# Shaping a helical minibinder for a cyanobacterial protein

The target is a type I restriction enzyme R protein N-terminal domain-containing protein from Cyanophyceae.

Target sequence: MWEKDHQILSELISNNVEIPLIPLPNSSNEVTLTENIDNNSYSIKIKGLPKETFILKADEFPALLNFFNGLKGERKRADYIILTNIKNKKIAIFLELKSGNPDNKDSINQLKGAFCLYKYLQKVGQIFWEETNFLTDYEIKFAVIKEIPQKIKLKKQTSKFKRENLVSKIPLDQLNLPEIPKYFSSLKHQQEIYFKTLL

Starting minibinder sequence: MRAYLNRLQESFAEFLRAYRGRRARGATAEEEEEDRDYLRWMLRAARLGARSVRDEMARDGPTAETRDLLAAFSQLIRESERLLQ

Modelled complex:
């Protein structure tokens, strides 16, 4: 179950790769995720996280520049993998943070790359911890969160974030693997979102 | 790590203010269970922070900043443990 997945993840994933959660007095969790792009940083706070959540910084895994040629985007990787359990439903969310208006094709390749890492972690845990059920039966979600353009970034953006959490479903290209979603969620907000928006 | 610690300390301070009010008036069984649950998660978060700082110290040697961070995470751990007993 998720408790075993969490135990193995805590042993396998380095402390500098795990993104720790902030417990709040109201029995929820939050986290702030950051993307650094050239001398700038972009952050988003995710509120209302379930207690049974594990987040890792997927882009800490090397791009393998001396191993892969990169012709199909196989070197790309999204920023974060969020693993969670809600009422015995396990969900894996692959998340990319983007500034500006990113190319959907590039975002899709990054999400695919993070999925490949997830499958690699699954096999590592299954083989080395001898746990065949490690990271199985997760519903897979792909999401991209885009920074709001500078003109819309008002000093009181928090007063508007509830009404400005726009969600689009963007189709993936012609990938016919049953484990991979047919769409990714594209969200136009950068300061705060609620976790359920990623579901 | 400094930002993470600051957020944990803010959360813990907010918890303690409400916790003291609940203790003064007599917490319900549900409130006591929720308080213990919060403390277990705070303990996990603070232990992870402390372990991360110790790993950095082992790798790069201790500094004034890493010593301060470790002491602060350790304080959160001790206080959370004390309240859980």
């Amino acid at each position: 179950m998720w408790e075993k997945d969490h135990q193995i993840l805590s042993e396998l994933i380095s402390n500098n790769v795990e993104i720790p959660l902030i417990p709040l007095p109201n029995s929820s969790n939050e986290v702030t995720l950051t993307e650094n792009i050239d001398n700038n940083s972009y952050s988003i706070k995710i509120k209302g996280l379930p207690k049974e959540t594990f987040i890792l910084k997927a882009d800490e895994f090397p791009a393998l520049l001396n191993f892969f040629n990169g012709l199909k985007g196989e070197r790309k990787r999204a920023d974060y993998i969020i693993l969670t359990n809600i009422k015995n439903k396990k969900i894996a969310i692959f998340l990319e943070l983007k500034s500006g208006n990113p190319d959907n094709k590039d975002s899709i390749n990054q999400l695919k790359g993070a999925f490949c890492l997830y499958k690699y972690l699954q096999k590592v845990g299954q083989i080395f911890w001898e746990e065949t059920n490690f990271l199985t039966d997760y519903e897979i979600k792909f999401a991209v969160i885009k920074e709001i353009p500078q003109k819309i970034k008002l000093k009181k953006q928090t007063s508007k974030f509830k009404r400005e959490n726009l969600v689009s479903k963007i189709p993936l290209d012609q990938l016919n693997l049953p484990e991979i979603p047919k769409y990714f969620s594209s969200l136009k907000h950068q300061q705060e979102i609620y976790f359920k928006t990623l579901l | 790590m400094r930002a993470y610690l600051n957020r944990l300390q803010e959360s813990f301070a907010e918890f303690l203010r409400a916790y003291r009010g609940r203790r003064a008036r007599g917490a319900t069984a549900e409130e006591e269970e929720e308080d213990r649950d919060y403390l277990r998660w705070m303990l996990r978060a603070a232990r992870l922070g402390a372990r991360s700082v110790r790993d950095e110290m082992a790798r790069d040697g201790p500094t004034a900043e890493t010593r301060d961070l470790l002491a602060a995470f350790s304080q959160l751990i001790r206080e959370s443990e004390r309240l859980l007993q």

All structures and binding effects described here are computed predictions, not measurements.

## The segment from target Pro20 to Pro25

Computed against the starting design, which is the first parent, E14S/M42Q is strongly negative for binding. In the parent, binder Glu14 rests on target Pro25 and binder Met42 on target Pro23. Proline rings offer nonpolar surface, which a short serine and a polar glutamine may cover poorly. The candidate has no reliable pose, so its own contacts are unknown.

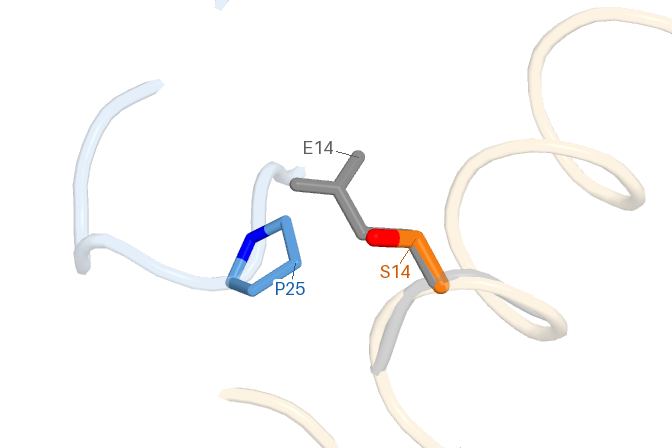
E14S near target Pro25, laid onto the parent's pose, with the old side chain gray, the new one orange and target residues blue. These views use one predicted model apiece and draw its polar contacts as dashes; the text counts only contacts that most of the models share.

One would expect the L8Y/R44N candidate to bind far more weakly than the parent. Binder Leu8 lies against target Ile22, while binder Arg44 hydrogen-bonds to target His6 and forms a salt bridge with Glu18. No clear binding mode emerges after the changes. Tyrosine may be too bulky for its place, or asparagine too short to reach the arginine's partners.

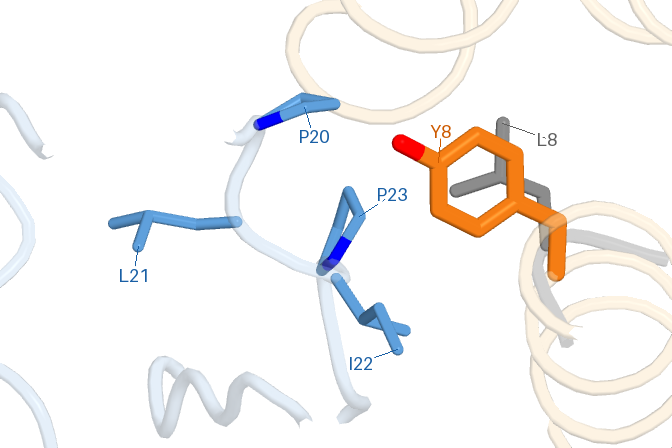
L8Y beside target Pro20, Leu21, Ile22 and Pro23.

Upon Y4F/L48H, the complex is predicted to form much more readily, and this candidate becomes the parent. Binder Phe4 covers target Pro20 and Ile22 as the tyrosine does. Binder His48 retains the leucine's packing against target Glu18 and Pro20, and adds hydrogen bonds to Asn15 and to the backbone of Asn15 and Glu18.

Nearby, binder Ser52 gains a hydrogen bond to target Asn15 as binder Asp55 loses one, and binder Arg44 stops packing against target His6. A histidine ring that both packs and hydrogen-bonds is a plausible source of the gain, although its effect cannot be separated from that of Y4F.

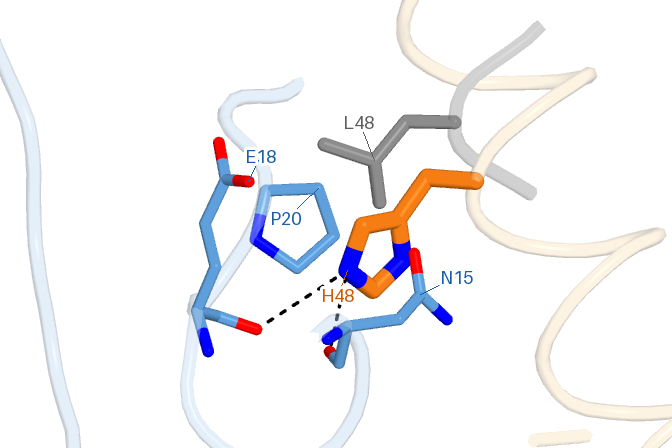
L48H with target Asn15, Glu18 and Pro20.

## Target Lys51 and the neighbouring strand

In silico, the affinity of E14H/Y38D declines sharply relative to the parent. Binder His14 makes no lasting contact, giving up the glutamate's place on target Pro25. Binder Tyr38 spans target Pro23, Leu24 and Pro25, whereas the aspartate pairs with target Lys51. Binder Trp41 also leaves target Pro23. The new salt bridge and some added packing elsewhere apparently do not repay the lost cover over the prolines.

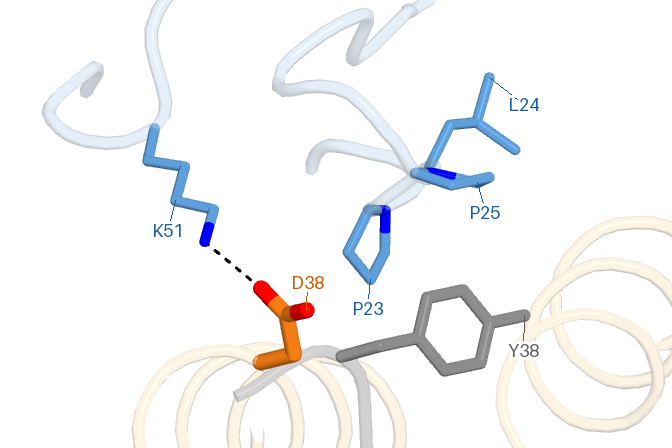
Y38D with target Pro23, Leu24, Pro25 and Lys51.

The computed effect of D37P/R51Q on binding is strongly negative. In the parent, binder Asp37 forms a salt bridge with target Lys51, and binder Arg51 hydrogen-bonds to target Asn15. The candidate cannot be placed with any certainty. Proline removes the charge and lacks the backbone NH that a helix uses, so it may also distort the binder's second helix.

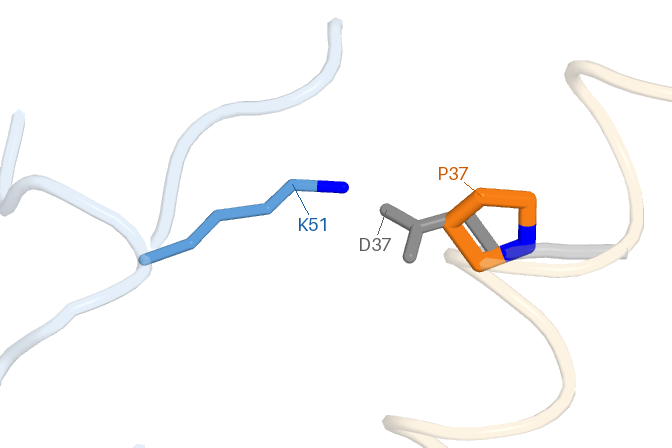
D37P near target Lys51, laid onto the parent's pose.

The S11F/A45L candidate is expected to bind much more weakly than the parent. Binder Ser11 hydrogen-bonds to the backbone of target Pro23, and binder Ala45 just grazes target Leu21 and Pro23. A phenylalanine side chain cannot make the serine's bond, and the added bulk may hold the helices off the target, but there is no dependable pose to check this against.

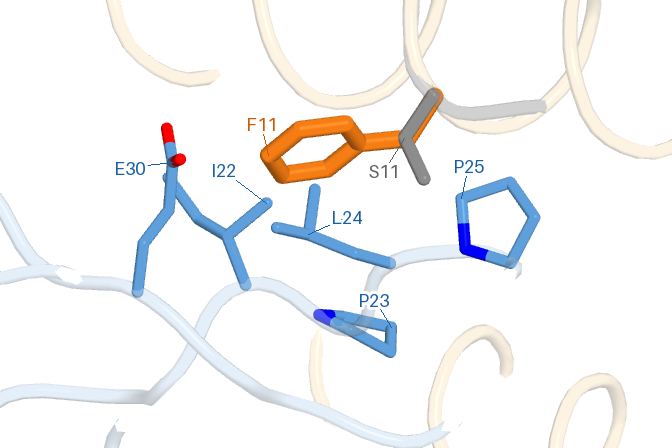
S11F laid onto the parent's pose, with target Ile22 through Pro25 and Glu30.

With A45S/R51D, the modelled complex forms about as readily as before, and the parent is retained. Binder Ser45 turns the alanine's slight contact into a hydrogen bond with the backbone of target Leu21. Binder Asp51 only brushes target Asn15, losing the arginine's hydrogen bond. The gain and loss may cancel, or each may matter little.

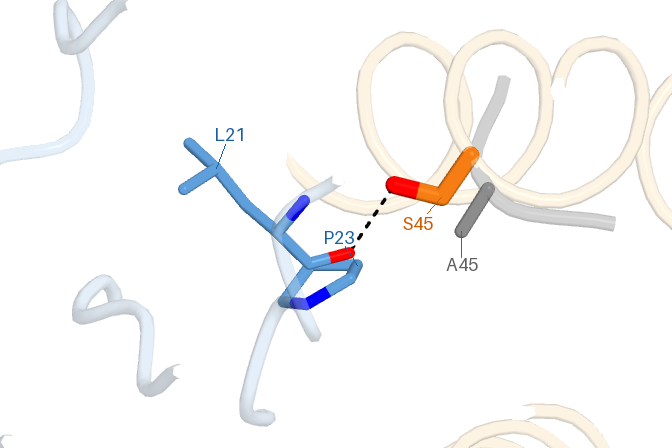
A45S with target Leu21 and Pro23.

The predicted affinity of R7L/R51H falls far below the parent's, and no settled pose results. Binder Arg7 lies along target Ile22 and pairs with Glu30, although it is also near the like charge of target Lys45. Leucine would remove that repulsion at the price of the salt bridge. Histidine at binder position 51 may also fail to keep the arginine's hydrogen bond to target Asn15.

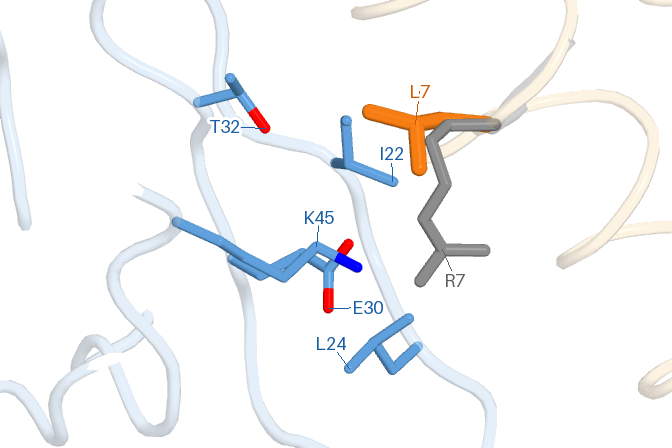
R7L laid onto the parent's pose, near target Ile22, Glu30 and Lys45.

Computed against the parent, F15V/M42W is strongly negative for binding. Both positions keep their partners: binder Val15 meets target Pro25, and binder Trp42 meets target Pro23. Their neighbours adjust, with binder Tyr38 trading its contact with target Pro25 for a hydrogen bond to the Leu24 backbone, and binder Trp41 reaching target Leu21 and Asn29. These contacts do not readily explain so large a loss.

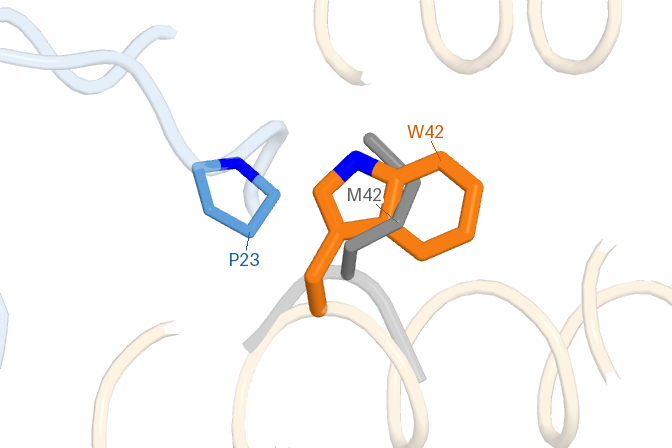
M42W with target Pro23.

## The polar patch from target His6 to Glu18

One would expect H48T/D55A to hold the target far less tightly than the parent does. Binder Asp55 is only in marginal contact with target Asn15, whereas binder His48 is closely engaged with target Asn15, Glu18 and Pro20. A short, branched threonine probably cannot span that site. The candidate's placement is uncertain, however, and D55A may contribute.

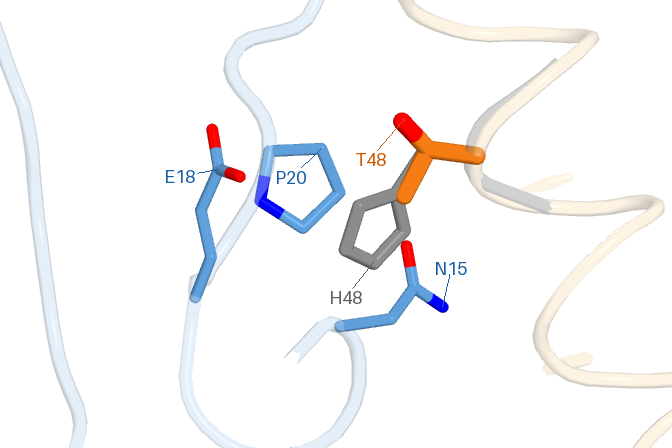
H48T laid onto the parent's pose, with target Asn15, Glu18 and Pro20.

Upon R44Q/H48Q, the complex is predicted to form much less readily. Binder Arg44 hydrogen-bonds to target His6 and Ser10 and pairs with Glu18, but its replacement scarcely reaches His6. Binder Gln48 keeps only the histidine's packing against target Pro20. Glutamine can both donate and accept hydrogen bonds, so the result suggests that this patch needs a matching reach and shape as well as polarity.

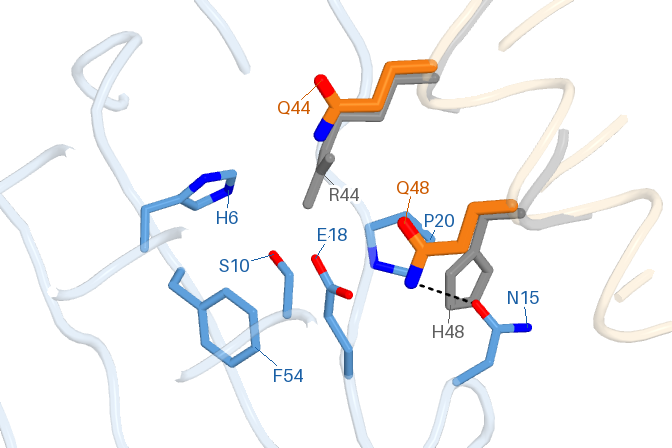
R44Q/H48Q with target His6, Ser10, Asn15, Glu18 and Pro20.

In silico, the affinity of R44Y/A72G improves over the parent's, and both changes are carried forward. Binder Tyr44 lies against target His6 and Glu18 and hydrogen-bonds to Ser10 and Glu18, while binder Trp41 gains contact with target His6. The arginine's salt bridge thus seems dispensable when a ring adds packing and a hydroxyl preserves polar contact. Binder position 72, in the third helix, has no persistent target contact before or after, though an indirect effect is possible.

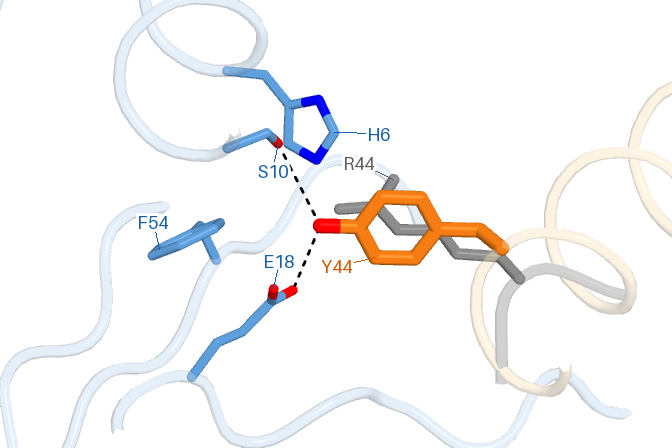
R44Y with target His6, Ser10, Glu18 and Phe54.

## From the target's prolines to Asn29

Computed against this parent, W41R/A45F is positive for binding, and the candidate takes its place. Binder Phe45 covers target Pro20, Leu21 and Pro23, where alanine makes hardly any contact. Binder Arg41 keeps the tryptophan's packing with target Pro23 and Lys51, gives up His6, and hydrogen-bonds to Asn29 and the backbone of Leu24 and Ser28.

Together these gains appear to outweigh the loss of the salt bridge between binder Asp37 and target Lys51. Binder position 45 can evidently hold a large side chain in this setting, so the S11F/A45L result is no general argument against bulk there.

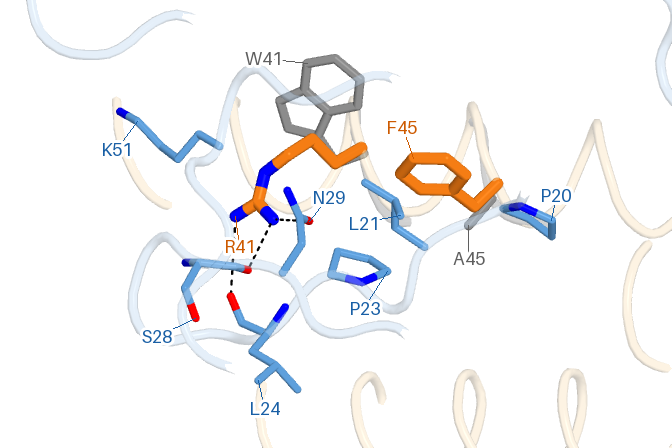
W41R/A45F with target Pro20, Leu21, Pro23, Leu24, Ser28, Asn29 and Lys51.

The F15I/Y38I candidate is expected to bind about as tightly as the parent, which stays in place. Binder Ile15 keeps the phenylalanine's contact with target Pro25 and adds Leu24. Binder Ile38 also stays on target Pro25, exchanging the tyrosine's contacts with Pro23 and Leu24 for Ser27. Aromatic rings seem unnecessary at this pair of positions if other nonpolar side chains cover the surface.

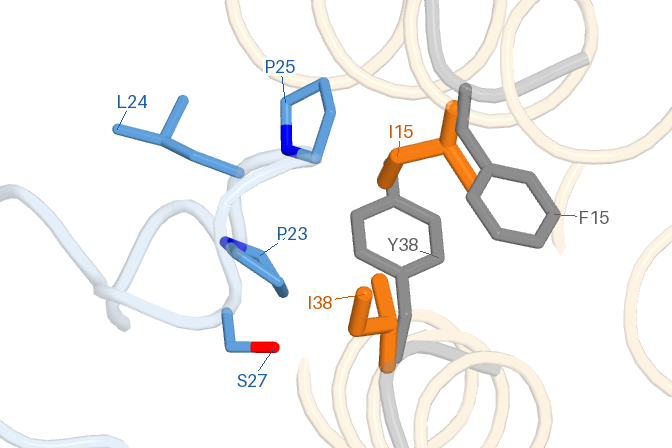
F15I/Y38I with target Pro23, Leu24, Pro25 and Ser27.

The modelled affinity of F15L/Y38E declines steeply relative to the parent. The changes remove both binder rings that meet target Pro25, and no trustworthy pose remains. Burying a carboxylate against prolines is likely to be costly, which would fit the earlier candidate containing Y38D. Neither acidic change is tested alone, however.

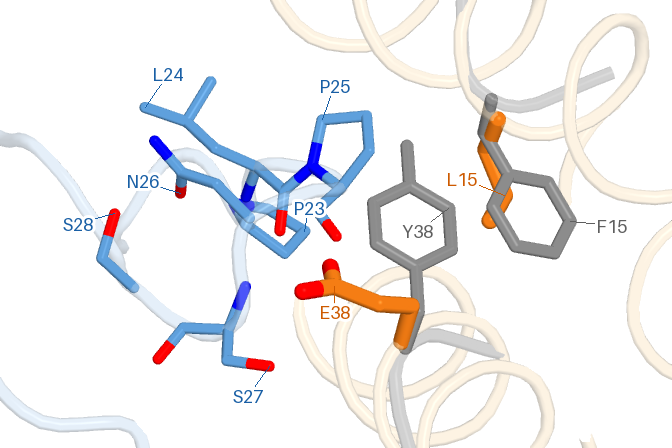
F15L/Y38E laid onto the parent's pose, with target Pro23 through Ser28.

## The interface as a whole

The best design carries Y4F/W41R/R44Y/A45F/L48H/A72G. It is predicted to bind far better than the starting design, with a confidently modelled interface.

Final sequence: MRAFLNRLQESFAEFLRAYRGRRARGATAEEEEEDRDYLRRMLYFARHGARSVRDEMARDGPTAETRDLLAGFSQLIRESERLLQ

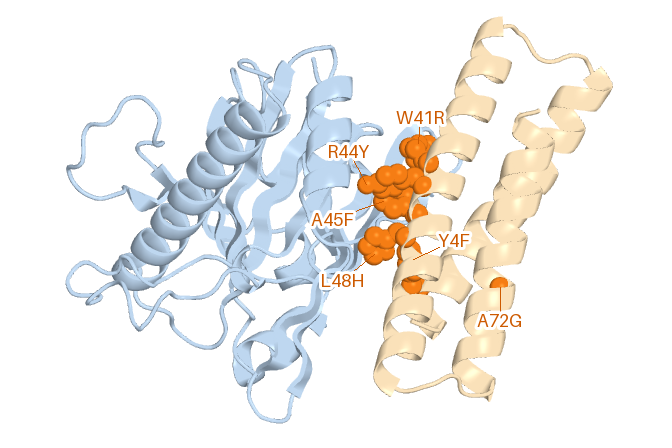
The final complex, with the target pale blue, the binder pale orange and side chains that differ from the start as orange spheres.

The predictions favor nonpolar cover along target Pro20 to Pro25, supplied by binder Phe4, Leu8, Phe15, Tyr38, Met42 and Phe45, with paired isoleucines tolerated at positions 15 and 38. Beside this cover, they favor polar side chains that reach a partner: binder Ser11 and Arg41 for the target's backbone, and binder Arg7 for target Glu30. At the patch formed by target His6, Ser10, Asn15 and Glu18, they favor rings that also hydrogen-bond, namely binder Tyr44 and His48, with binder Arg51 and Ser52 alongside.

The cautions all rest on paired changes. In the binder, the predictions disfavor an acid at position 38, proline at 37, bulky aromatics at 8 or 11, leucine at 7, and glutamine or tryptophan at 42. Facing the polar patch, they favor keeping the rings over an amide at 44 or a threonine or glutamine at 48.